The starting design here is a nanobody, the single-domain binding fragment of a camelid antibody, and it is aimed at a DUF4180 domain-containing protein from Spirochaetia. Everything said below about structure or binding comes out of a computer model; nothing has been measured at the bench.

Target: MRFEIIERQGMSIARVKSHHVLIRDVDTALDLMADAYYQAKTRRLILDADAFDPRFFDLSTRLAGDILQKFVTYSVKLAIVGSFSQVTSKSLRDFIRESNQGTDIFFCNSDDEAVQRLAM
Starting binder: QVQLQESGGGLVQAGGSLRLSCAASGSISSIGFMGWYRQAPGKEREFVAAINSRGGTVYADSVKGRFTISRDNAKNTVYLQMNSLKPEDTAVYYCAVLGFLYGGPGYWGQGTQVTVSS

Backbone model:
């Protein structure tokens, strides 16, 4: 795992690069947030969708709710990058739409979108 | 559309090994996961392991260190190497395509029976 630092409008954003699944549960999410703050000095993160355990995107597991609440609790802004415009599940599309209307957790189709949302 | 065909199940003594295969036909998203669930009699289907197209893996705690998932992208095939098998691993094992496109498992195989005798 490595952090690529993006500077935008006076803010540091960490783009997380890994071949491994990084977020499997609340504990691994907390570890990643701590690593980003210690190593990259930021609470603004970009992750690929496939860095998450695929059960995260099955809302019936409650993993998304449990994990994302910790990002909000610790004031870590998160953008998740994937082809979300291609999602077929209505419940996941509705969840994404509601999350994207907030200020903390964004589901984005590109890195450029993710950087723009996080630099506000 | 995706169709999934499992193979490699059977009867094995405790401590033994089996290797399951799941061949996919059709297109698998380059971002999607392929993986395995299992269902024992009278129990709900439970997650076992998954692998994405970049080789990233995730395992249920009950199988960590004993099972290994791998993927051959050229053949659209995933494998589950099951070592140190226990009677509680007895179940029908189902291959699945899963990930954010479907909000969970999107396609299922027909299942292959694994029976571990004591």

Residues are numbered sequentially along each chain as shown, not by an antibody scheme. In its modelled complex, the binder sits on a patch built from target helices and the loops between them, using all three CDR loops and a little framework. In CDR1, Phe33 rests against Val21, Asp50 and Pro54 of the target. In CDR2, Asn52 hydrogen-bonds to the backbone of target Asp50, Arg54 forms a salt bridge with the acidic pair Asp48 and Asp50, and Val58 lies against Asp53. CDR3 supplies the greasy center: Leu98 meets Pro54, Phe100 fills a pocket lined by Ala49, Phe57, Gly82, Ser83 and Phe84, and Leu101 covers Gln86 while its backbone pairs with that of Thr88. From the framework, Phe47 touches target Arg55, and Lys64 sits uncomfortably close to Arg24, a like charge. This design is the first baseline.

Trial 1 scores F33W/L98I, one mutation in CDR1 and one in CDR3. Verdict: a predicted gain, and both mutations enter the baseline. Trp33 keeps contact with target Val21 and Pro54 and adds a hydrogen bond to Asp50, while Ile98 stays against Pro54 as Leu98 did. The binder's Asn52 loses its hydrogen bond to the Asp50 backbone. The new bond from Trp33 may help, but the two mutations arrive together, so neither can yet take the credit.

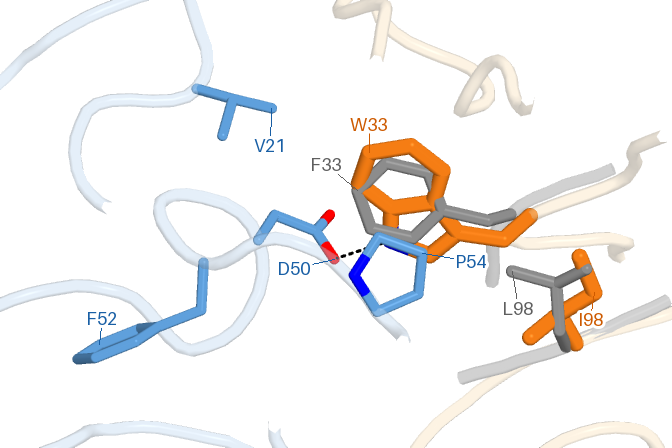
F33W and L98I near target residues Val21, Asp50, Phe52 and Pro54, with the old side chains gray, the new ones orange and the target blue. Dashes in these pictures mark polar contacts in a single prediction; the text counts only contacts that most of the models share.

Trial 2 makes a single mutation, I98L, in CDR3. Binding-wise, the variant is predicted to be impaired, and the baseline keeps Ile98. Both side chains are hydrophobic, equal in size, and touch target Pro54. The listed contacts therefore do not explain the difference; the likeliest inference is that the branched shape of isoleucine suits this spot better. The comparison does isolate position 98: with Trp33 in place, isoleucine is favored over leucine.

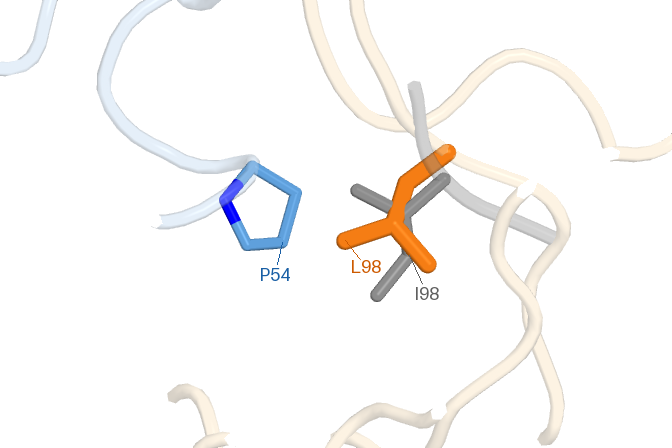
I98L beside target residue Pro54.

Trial 3 combines G32F/I98L/F100L/Y102D, one mutation in CDR1 and three in CDR3. Against the baseline, this variant loses heavily on predicted affinity, and nothing is carried forward. Before the change, Gly32 has no steady partner, Ile98 covers target Pro54, Phe100 fills the central pocket, and Tyr102 lightly grazes Thr88 and Ser89. Afterwards the model cannot place the binder with confidence, so there are no new contacts to interpret. I98L alone is already unfavorable, but the much larger drop cannot be divided among the other three.

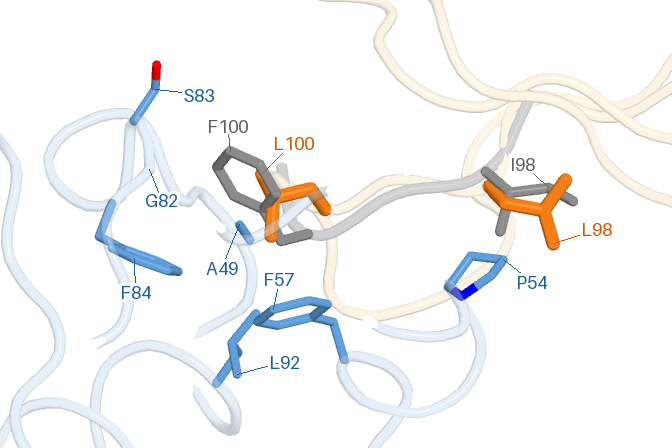
F100L and I98L near target residues Ala49, Pro54, Phe57, Gly82, Ser83, Phe84 and Leu92.

Trial 4 tests N52T/I98W/F100Y/G104L, spanning CDR2 and CDR3. With these four mutations, the complex is predicted to be far less stable, and the baseline stands. Asn52 had only a light touch on target Asp50, and Gly104 a similar one on Phe57 and Asp58; Ile98 and Phe100 did the heavier work against Pro54 and the central pocket. Again no reliable placement emerges. Bulk added at positions 98 and 104 is a possible cause, but the bundle does not show which mutation does the harm.

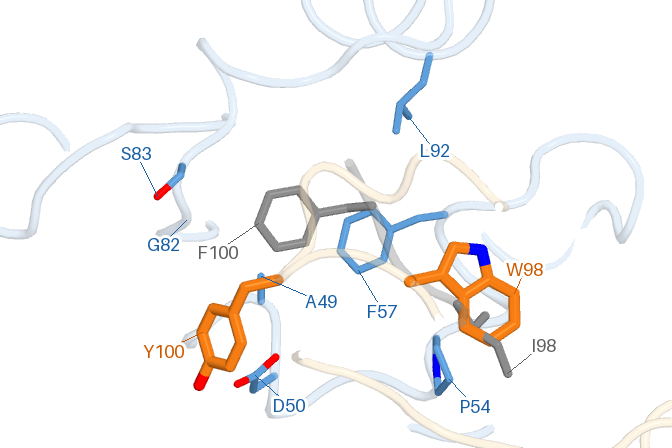
F100Y and I98W, laid onto the earlier design's pose, near target residues Ala49, Asp50, Pro54, Phe57, Gly82, Ser83 and Leu92.

Trial 5 takes F100Y by itself. Now binding to the target is predicted to get better, and Tyr100 joins the baseline. The tyrosine ring holds every contact the phenylalanine had, with target Ala49, Phe57, Gly82, Ser83 and Phe84, and its side chain adds a hydrogen bond to the backbone of Ser83. The probable reason is simple: tyrosine keeps the aromatic ring and brings a polar hydroxyl. It also shows that F100Y need not be what spoiled the previous bundle.

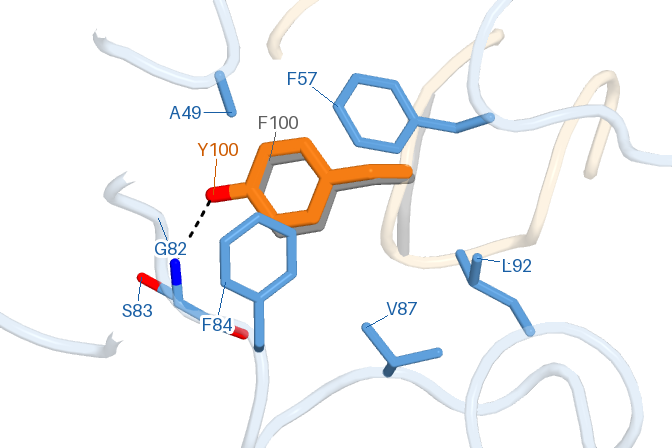
F100Y in the pocket formed by target residues Ala49, Phe57, Gly82, Ser83, Phe84, Val87 and Leu92.

Trial 6 scores Y102F, also in CDR3. Verdict: a predicted loss, so Tyr102 remains. The mutation removes only a hydroxyl, and both side chains make the same light contact with target Thr88 and Ser89. The contacts give no explanation for the result.

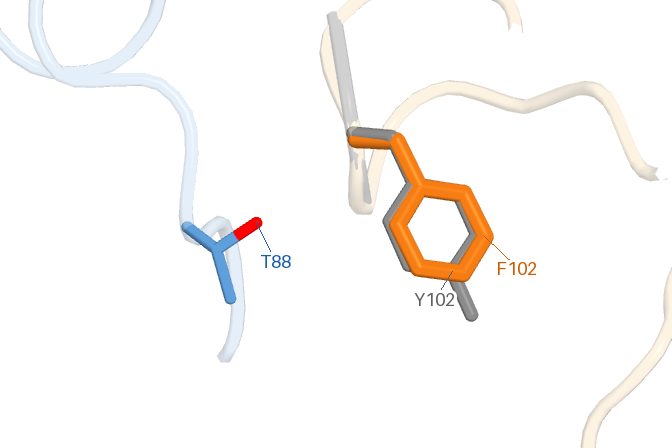
Y102F near target residue Thr88.

Trial 7 replaces the new tyrosine through Y100I. Binding-wise, the variant is predicted to be badly impaired, and the baseline is unchanged. Isoleucine still reaches target Phe57 and Phe84, but contact with Ala49, Gly82 and Ser83 disappears, as does the hydrogen bond to the Ser83 backbone. The inference is that a smaller side chain with neither ring nor hydroxyl leaves the pocket poorly filled.

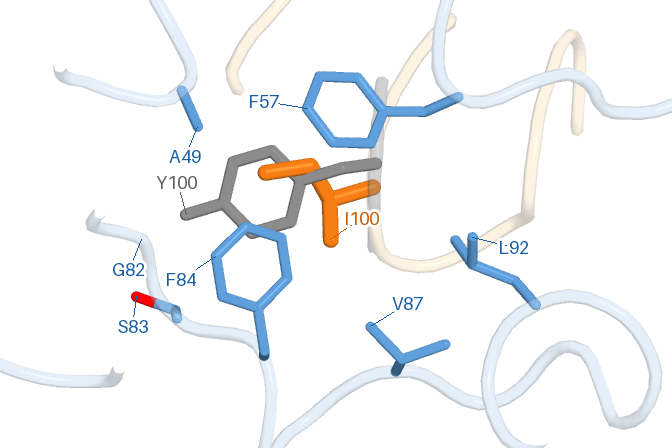
Y100I in the pocket of target residues Ala49, Phe57, Gly82, Ser83, Phe84, Val87 and Leu92.

Trial 8 introduces N52V in CDR2. Against the baseline, the variant loses by a wide margin on predicted affinity, and Asn52 stays. Either residue only brushes target Asp50, so the contacts do not account for so large a drop. One cautious inference is that a hydrophobic side chain is a poor neighbor for a charged aspartate.

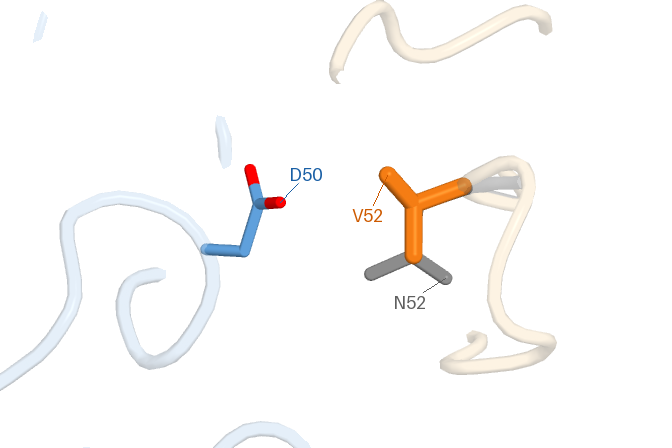
N52V next to target residue Asp50.

Trial 9 returns to the central pocket with Y100H. With histidine here, the complex is predicted to be less stable, and Tyr100 is kept. The loss is smaller than with isoleucine. His100 retains the hydrogen bond to the Ser83 backbone and touches target Ala49, Phe57, Ser83 and Phe84, but gives up Gly82. The strained approach of binder Lys64 to target Arg24 also goes, which ought to help if anything. A smaller, more polar ring probably fills this largely hydrophobic pocket less well.

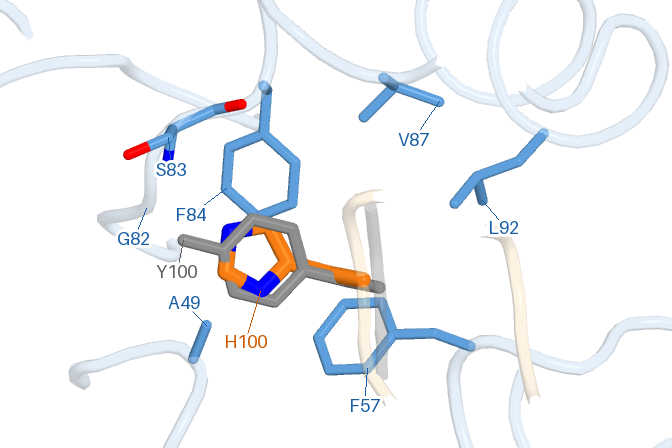
Y100H among target residues Ala49, Phe57, Gly82, Ser83, Phe84, Val87 and Leu92.

Trial 10 brings W33G/R54T/Y100K/L101F, touching all three CDRs. Now binding to the target is predicted to get much worse, and none of the four is kept. In the baseline, Trp33 bonds to target Asp50, Arg54 hydrogen-bonds to the backbone of Ser18, Tyr100 fills its pocket, and Leu101 covers Ser83 and Gln86 while its backbone pairs with Thr88. The variant has no dependable placement. Losing an aromatic at 33 and putting a charge at 100 are both plausible causes, but they cannot be separated.

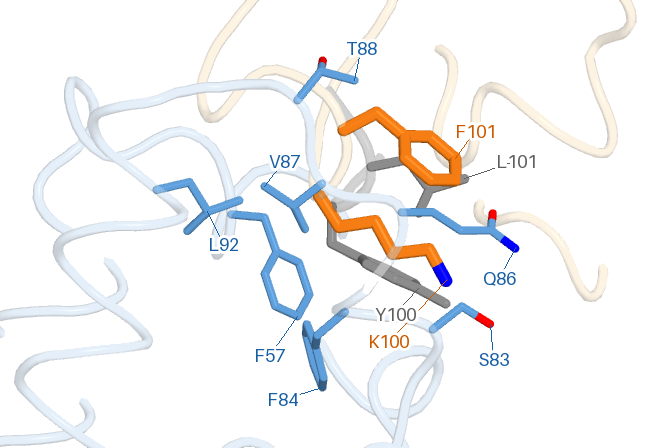
Y100K and L101F near target residues Phe57, Ser83, Phe84, Gln86, Val87, Thr88 and Leu92.

Trial 11 scores G56L/Y100F. Verdict: a large predicted loss, with the baseline retained. Leu56 gains contact with target His19 and His20, where Gly56 had only grazed His19. Phe100 loses the Ser83 hydrogen bond and the touch on Gly82, though it picks up Val87. Phenylalanine is already known to be the weaker choice at 100; the size of this drop suggests that Leu56 costs something too, despite its extra contacts.

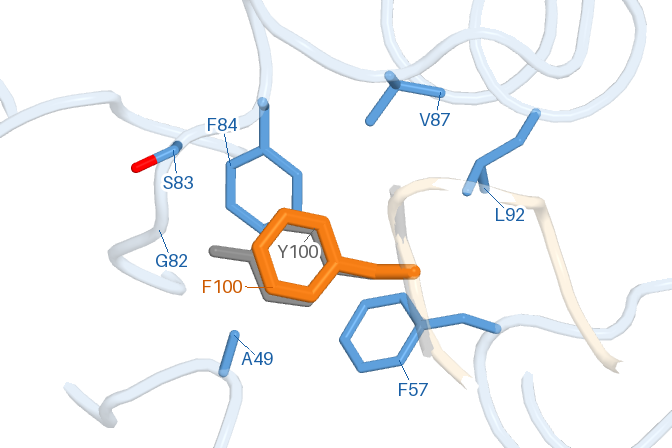
Y100F among target residues Ala49, Phe57, Gly82, Ser83, Phe84, Val87 and Leu92.

Trial 12 pairs Y100M/Y102M in CDR3. Binding-wise, the variant is predicted to be severely impaired, and both tyrosines stay. Met100 keeps target Phe57, Ser83 and Phe84 but loses Ala49, Gly82 and the hydrogen bond. Met102 makes the same light contact as before, and binder Pro105 newly touches Asp58. Losing the aromatic ring and hydroxyl at 100 is a likely contributor, though the share belonging to 102 is unknown.

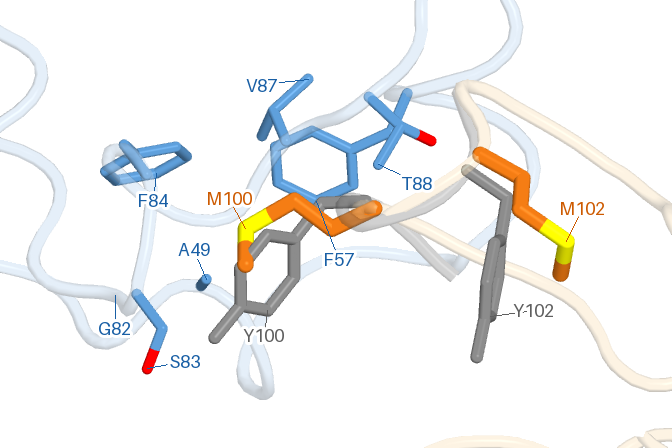
Y100M and Y102M near target residues Ala49, Phe57, Gly82, Ser83, Phe84, Val87 and Thr88.

Trial 13 makes one mutation in CDR2, V58H. Against the baseline, it loses decisively on predicted affinity, and Val58 remains. The valine rests on target Val21, Asp53 and Pro54. With histidine the model finds no convincing placement, so no contacts explain the result; the larger ring may simply be too big here.

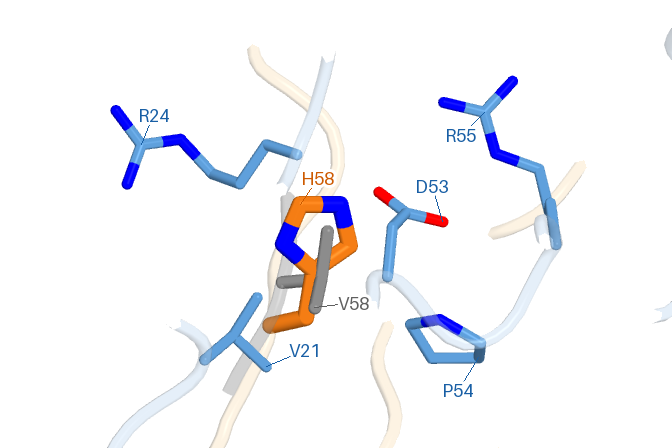
V58H near target residues Val21, Arg24, Asp53, Pro54 and Arg55.

Trial 14 combines W33F/N52H/R54H/V58T, across CDR1 and CDR2. With these mutations, the complex is predicted to be more stable, and all four enter the baseline. Phe33 keeps target Val21 and Pro54 but gives up tryptophan's bond to Asp50. His52 now contacts and hydrogen-bonds to Asp50, His54 trades Arg54's bond to the Ser18 backbone for contact with His19, and Thr58 hydrogen-bonds to Asp53 while still touching Pro54. New polar partners for two aspartates plausibly outweigh the bonds lost, but the credit belongs to the group.

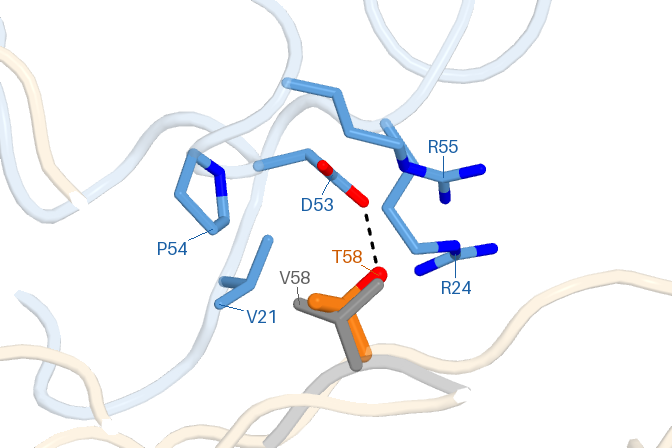
V58T near target residues Val21, Arg24, Asp53, Pro54 and Arg55.

Trial 15 tests T58L. Now binding to the target is predicted to get much worse, and Thr58 is kept. Leucine gains contact with target Val21 and Arg24 and holds on to Asp53 and Pro54, yet loses the hydrogen bond to Asp53. The inference is that a small polar side chain beats a larger greasy one beside this aspartate.

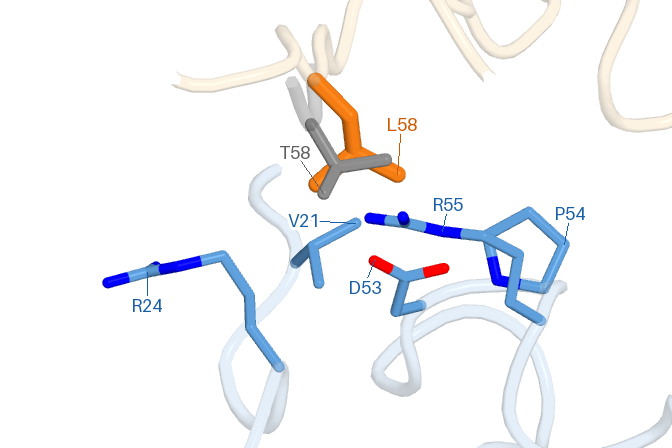
T58L near target residues Val21, Arg24, Asp53, Pro54 and Arg55.

Trial 16 scores F33V/G56N. Verdict: a large predicted loss, and the baseline holds. Phe33 had been resting on target Val21 and Pro54, and the backbone of Gly56 had been bonded to that of His19. The variant has no trustworthy placement. Valine's smaller, non-aromatic side chain may leave a gap, but the part played by Asn56 cannot be separated.

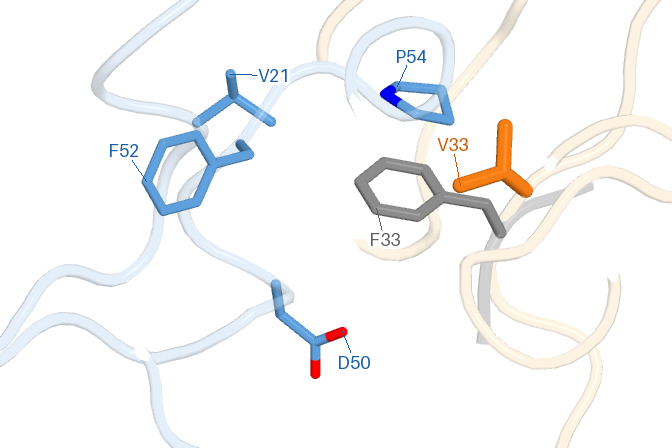
F33V near target residues Val21, Asp50, Phe52 and Pro54.

The best design overall is therefore the one produced in trial 14. It differs from the start by N52H, R54H, V58T, L98I and F100Y, with position 33 back to phenylalanine, and it is predicted to bind far better than the starting design.

Best binder: QVQLQESGGGLVQAGGSLRLSCAASGSISSIGFMGWYRQAPGKEREFVAAIHSHGGTTYADSVKGRFTISRDNAKNTVYLQMNSLKPEDTAVYYCAVIGYLYGGPGYWGQGTQVTVSS

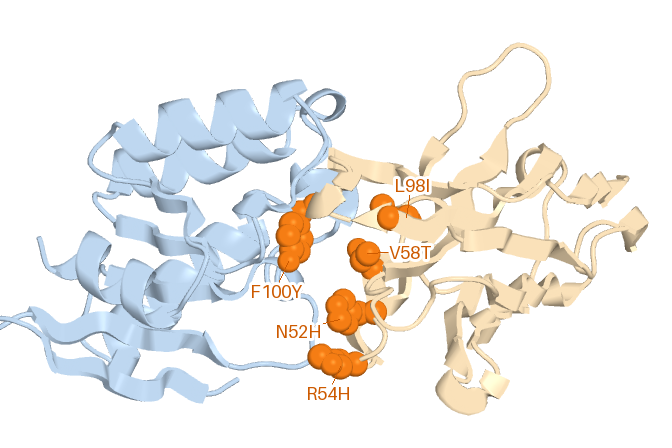
The whole final complex, target pale blue and binder pale orange, with the side chains that differ from the start as orange spheres.

What does this target want from a binder? The predictions favor, above all, a tyrosine at position 100: a ring to fill the pocket around target Phe57 and Phe84, plus a hydroxyl side chain to bond with the Ser83 backbone. Phenylalanine, histidine and isoleucine each do worse on their own, and leucine, methionine and lysine appear only in failing groups. At 98, isoleucine against Pro54 is favored over leucine. At 33, an aromatic looks right, since phenylalanine and tryptophan both appear in improved designs, while glycine and valine occur only in failing combinations.

Along CDR2, the target's aspartates favor polar partners. Threonine at 58 suits Asp53 better than leucine does, and histidine at 52 is promising beside Asp50, though it was never tested alone; valine there is best avoided. Histidine at 54 is likewise unproven by itself. Glycine at 56 seems worth keeping, because both replacements came in losing pairs. Tyrosine at 102 is favored over phenylalanine for reasons the contacts do not reveal. Leu101 and Phe47 hold steady contacts but were never tested singly, and Lys64 still faces Arg24, a like-charge clash left unexplored. The broad caution is that extra contact alone is a poor guide: Leu56 and Leu58 both gain neighbors in variants predicted to bind far worse.